How does a nanobody hold on to the side of a β-sheet? The site on GrlR, a negative regulator of type III secretion from Nitrobacteraceae, mixes charged, polar and nonpolar side chains across several strands and a neighbouring loop. A binder has to fit this uneven surface and make up for the water it displaces from polar groups. All structures and binding changes here come from computation, not experiment.

Target: MLQNGLYSIAFNAGLGGSGGAGVVVLCDGVLLGGDSSLLYKGAYSQRDGKFEATVRTSRHANEIPSLFGLDEATLSFAGTIIRGDARGFGASPQVPDIRLEVHLKFRAPI

Starting nanobody: QVQLVESGGGLVQAGGSLRLSCAASGSISDVNIMGWYRQAPGKQRELVAAIGSLGGTNYADSVKGRFTLSRDNAKNTVYLQMNSLKPEDTAVYYCNVYSEDDYWGQGTQVTVSS

Numbering runs sequentially along each chain, not by an antibody scheme. Every edit is to the binder, and each mutant is compared with the baseline, the best design so far.

## Glutamine at 54

Does L54Q help or hurt? It is predicted to hurt. Binder L54, in CDR2, rests against target R47, K50, F51 and E52, and its backbone hydrogen-bonds to E52. The mutant cannot be placed reliably. Arginine, lysine and glutamate have hydrocarbon stems beneath their charges, which probably suit leucine better than a polar amide.

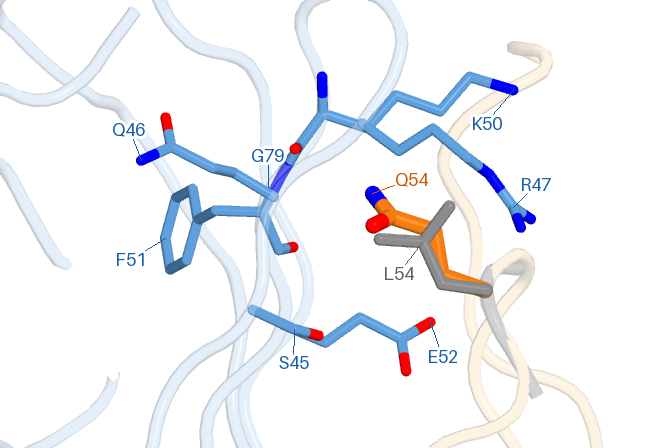
L54Q laid onto the earlier pose near target R47, K50, F51 and E52, with the old side chain gray, the new one orange and target residues blue. Here and below, any dashes link polar atoms that lie close in one sampled model; only those that persist from model to model count as bonds in the text.

## Arginine at 54, leucine at 58

What does L54R+N58L do to binding? The prediction is weaker binding, with an uncertain pose. Arginine would bring positive charge near target R47 and K50. Binder N58, also in CDR2, touches target P93 and makes a hydrogen bond to S76 that leucine's side chain cannot. Either edit could be responsible.

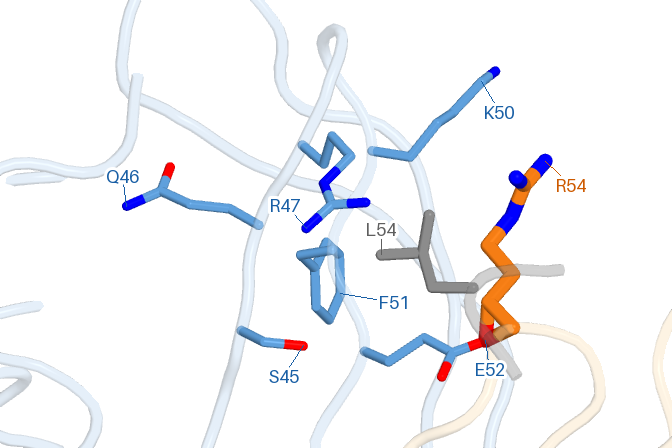
L54R near target R47, K50, F51 and E52.

## Alanine at 54

Does the L54A mutant hold on more tightly? Seemingly not; its predicted grip loosens, and no dependable pose emerges. Alanine is nonpolar but probably too short to cover the patch from target R47 to E52.

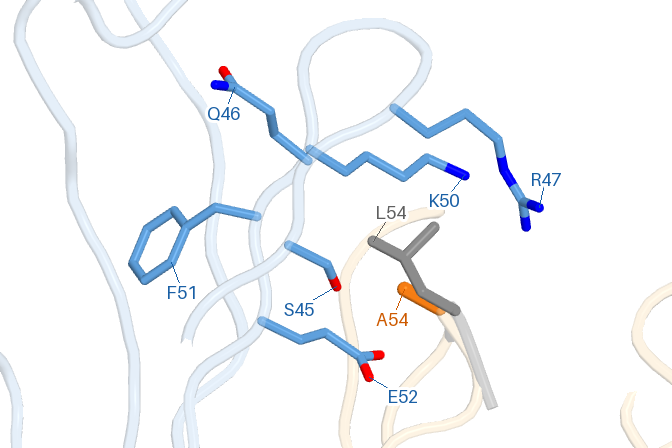
L54A laid onto the earlier pose beside target R47, K50, F51 and E52.

## Serine at 54

Would dropping L54S mean missing a better binder? No, predicted binding declines, and the pose is unresolved. Serine offers neither leucine's reach nor its oily surface against target R47 and F51. The starting design remains the baseline.

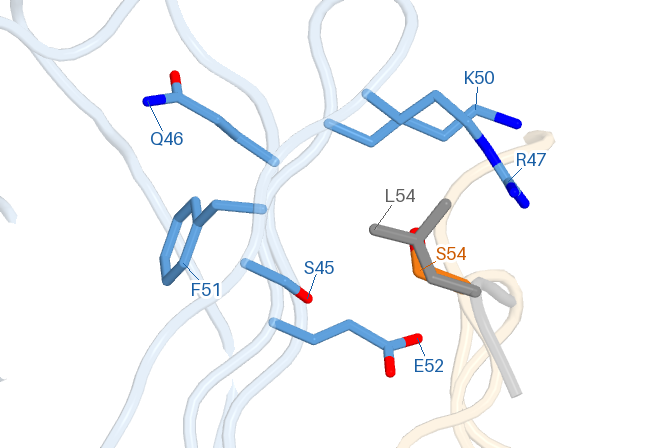
L54S laid onto the earlier pose beside target R47, K50, F51 and E52.

## Isoleucine at 31, glycine at 99

Is V31I+S99G a gain, a loss or a wash? A predicted gain. In CDR1, binder I31 keeps valine's contacts with target K50, A78 and G79 and also reaches T80 and F89, while binder I33 leaves A78. In CDR3, position 99 only grazes target F89 as either serine or glycine. This mutant alone cannot separate the edits, and both enter the baseline.

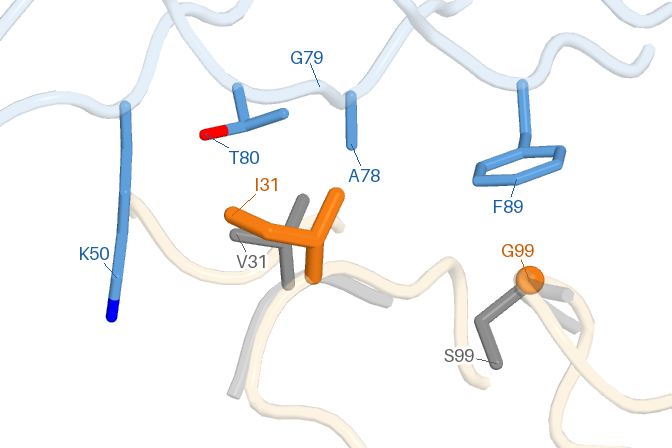
V31I+S99G with target K50, A78, G79, T80 and F89.

## Serine at 99

Does G99S help or hurt? It hurts badly in the prediction, leaving no trustworthy pose. Restoring serine while keeping I31 shows that the previous gain depends on glycine. Its faint contact with target F89 does not explain this; perhaps glycine lets CDR3 take a shape that a side chain hinders.

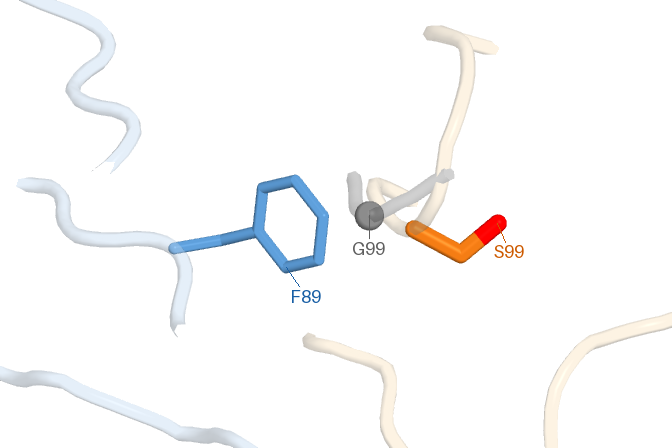
G99S laid onto the earlier pose near target F89.

## Phenylalanine at 98, glycine at 102

Is binding helped or hurt by Y98F+D102G? It is predicted to fall sharply, and the pose becomes uncertain. In CDR3, binder Y98 lies against target F89 and R99 and hydrogen-bonds to the L100 backbone, while binder D102 forms a salt bridge with target R99. The edits remove both the hydroxyl and the charge, so neither can be blamed alone.

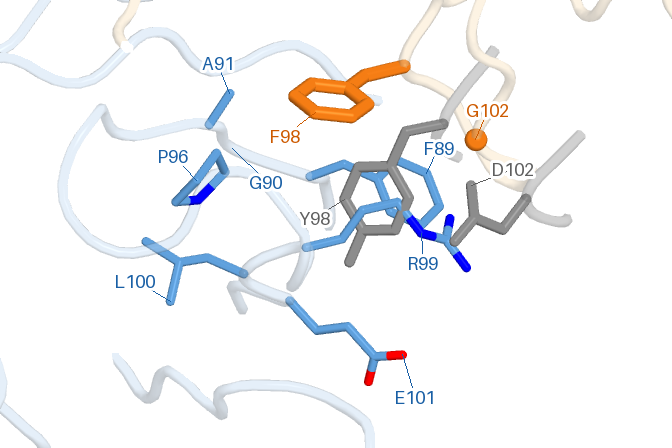
Y98F+D102G near target F89, G90, R99 and L100.

## Valine at 31

Does the I31V mutant grip more tightly? Seemingly yes; predicted binding improves. Valine gives up target T80 and F89 but keeps K50, A78 and G79, so isoleucine's extra contacts bring no net benefit. The smaller side chain may sit more comfortably on this flat stretch. The baseline is now the starting design with S99G alone.

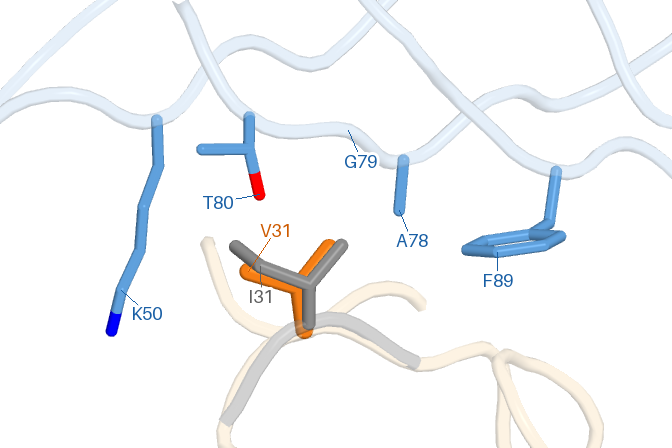
I31V beside target K50, A78, G79, T80 and F89.

## Arginine at 102

Would leaving out D102R mean missing a better binder? Yes, it is predicted to bind better. The salt bridge to target R99 goes, and arginine instead leans on target P96 and hydrogen-bonds to its backbone, a job suited to a long donor side chain.

The pose also shifts. Binder V31 gains target F89, and binder I33 trades G90 for S76 and A78. Binder D30 loses its salt bridge to target K50, and binder L47 leaves S92. The gain may reflect this whole reseating. D102R joins the baseline.

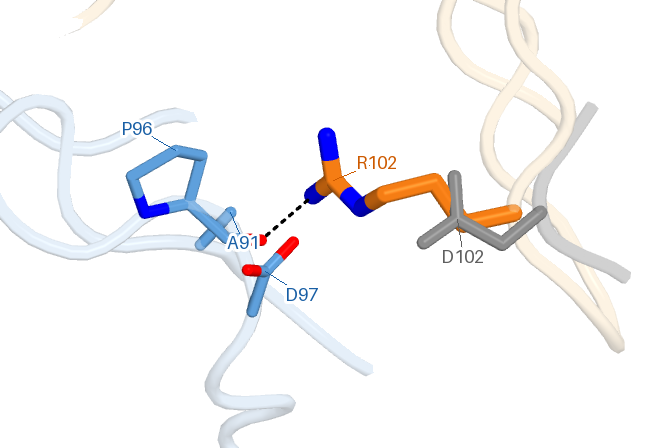
D102R near target A91, P96 and D97, with the old binder laid onto the new pose.

## Phenylalanine at 31, methionine at 99

Gain, loss or wash for V31F+G99M? A large predicted loss, with no reliable pose. Binder V31 sits against target K50, A78, G79 and F89, and the G99 backbone now hydrogen-bonds to target R99. Either larger side chain could crowd the interface, though the edits are not separated.

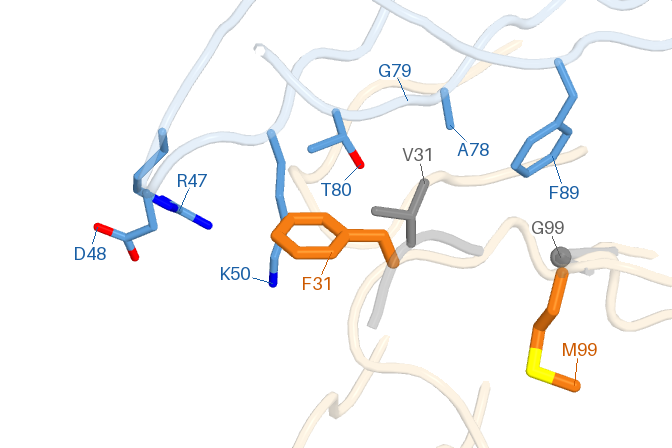
V31F+G99M laid onto the earlier pose near target K50, A78, G79 and F89.

## Alanine at 53

Does S53A help or hurt? It is predicted to help. This CDR2 position hydrogen-bonds to target E52 through its backbone, which alanine preserves, and binder D30 gains contact with target K50. The serine hydroxyl appears dispensable, though the contacts only partly explain the gain. S53A is carried forward.

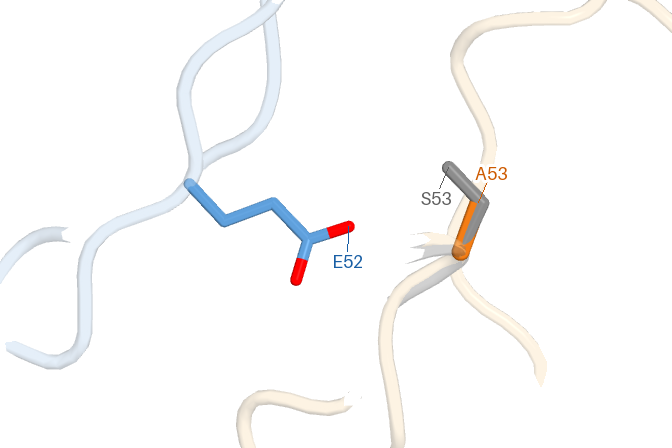
S53A beside target E52.

## Arginine at 54

What does L54R do to binding on its own? It is predicted to hurt greatly, and the mutant finds no settled pose. Binder L54 now lies against target Q46, R47, F51 and E52. Arginine probably disrupts that fit and may be repelled by R47, so L54R is damaging even without N58L.

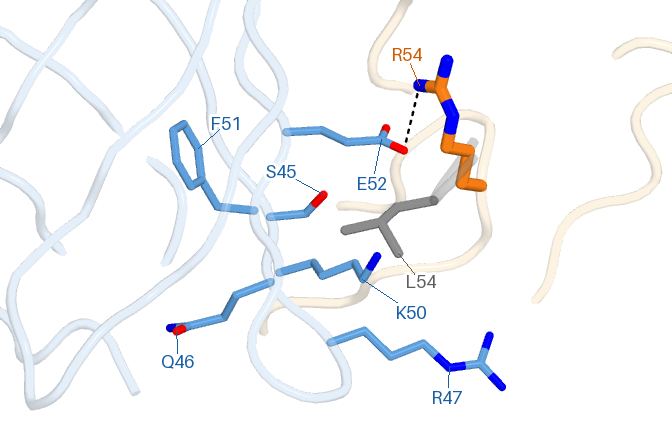
L54R near target Q46, R47, F51 and E52.

## Asparagine at 98

Does the Y98N mutant hold on more tightly? Seemingly not; its predicted grip is far looser. Tyrosine covers target F89, G90 and R99, whereas asparagine just brushes G90 and A91. Binder V31 and I33 also lose F89, and binder T57 loses its backbone hydrogen bond to target T54. Binder E100 gains a salt bridge to target R87 and contacts with F89 and R99, but these do not compensate. The ring seems to support the surrounding interface.

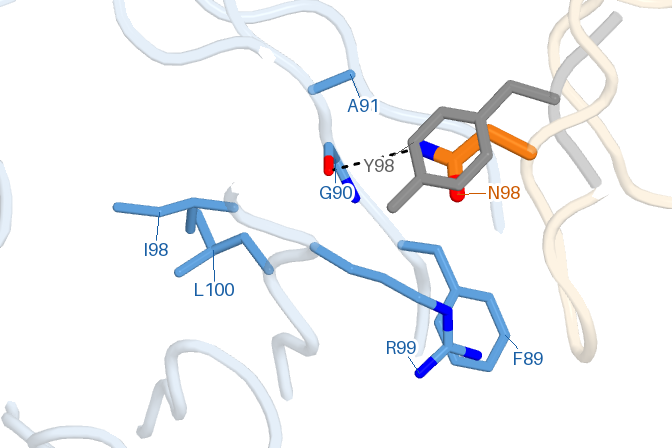
Y98N near target F89, G90, A91 and R99.

## Alanine at 52, aspartate at 54

Would skipping G52A+L54D mean missing a better binder? No, predicted binding drops steeply, and the pose is in doubt. Binder G52, in CDR2, lightly touches target E52, and a methyl group might crowd the loop. Aspartate replaces leucine's nonpolar surface with a negative charge near that same glutamate. Either could contribute.

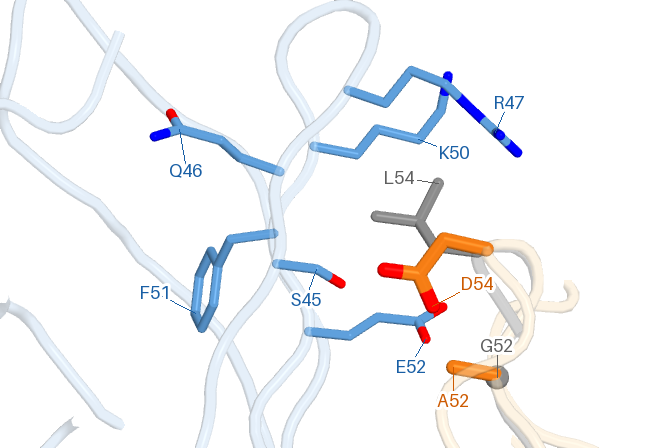
G52A+L54D laid onto the earlier pose near target Q46, R47, F51 and E52.

## Proline at 52, serine at 57

Is G52P+T57S a gain, a loss or a wash? A large predicted loss, without a credible pose. Proline could distort CDR2 beside target E52. Binder T57 reaches target T54 through a backbone hydrogen bond that serine could also make, so proline is the likelier cause, though it is not tested alone.

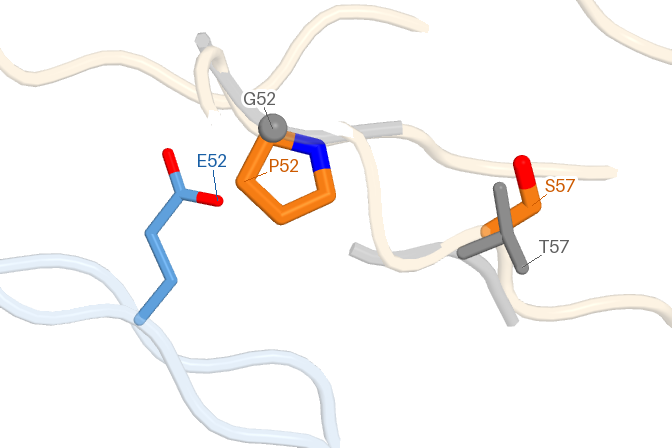
G52P+T57S near target E52.

## Glutamate at 57

Does T57E help or hurt? Neither; predicted binding is about the same. The backbone hydrogen bond to target T54 survives, and binder framework residue L47 gains a backbone bond to target P93. The side chain at 57 appears to matter little here, and the baseline keeps threonine.

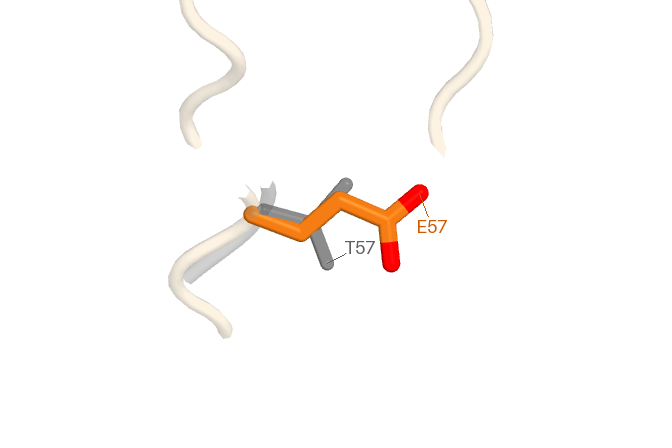
T57E, with no target residue close enough to be drawn.

## What this target wants

The best design carries S53A+S99G+D102R. It is predicted to bind far better than the start, with a confidently modelled interface.

Final nanobody: QVQLVESGGGLVQAGGSLRLSCAASGSISDVNIMGWYRQAPGKQRELVAAIGALGGTNYADSVKGRFTLSRDNAKNTVYLQMNSLKPEDTAVYYCNVYGEDRYWGQGTQVTVSS

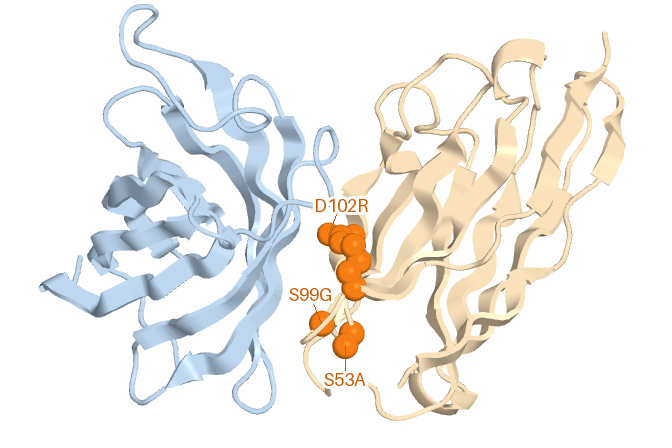
The whole final complex, with the target pale blue, the binder pale orange and side chains that differ from the start as orange spheres.

In CDR2, the predictions favor leucine at 54 against target Q46, R47, F51 and E52, and alanine over serine at 53. Backbone hydrogen bonds run from binder 53, 54 and 56 to target E52, and from binder 57 to target T54. Binder N58 adds hydrogen bonds to target T74 and S76.

Around target F89, they favor compact valine at binder 31, with I33 alongside, and the tyrosine ring at 98. CDR3 does best with glycine at 99 and with arginine at 102 reaching the backbone of target P96.

They argue against smaller, polar or charged replacements at binder 54, a side chain at 99 and loss of the ring at 98. Bulk at 31 and replacement of G52 also look risky, although V31F and the G52 edits appear only in pairs. Neither extra contacts nor salt bridges guarantee better predicted binding here.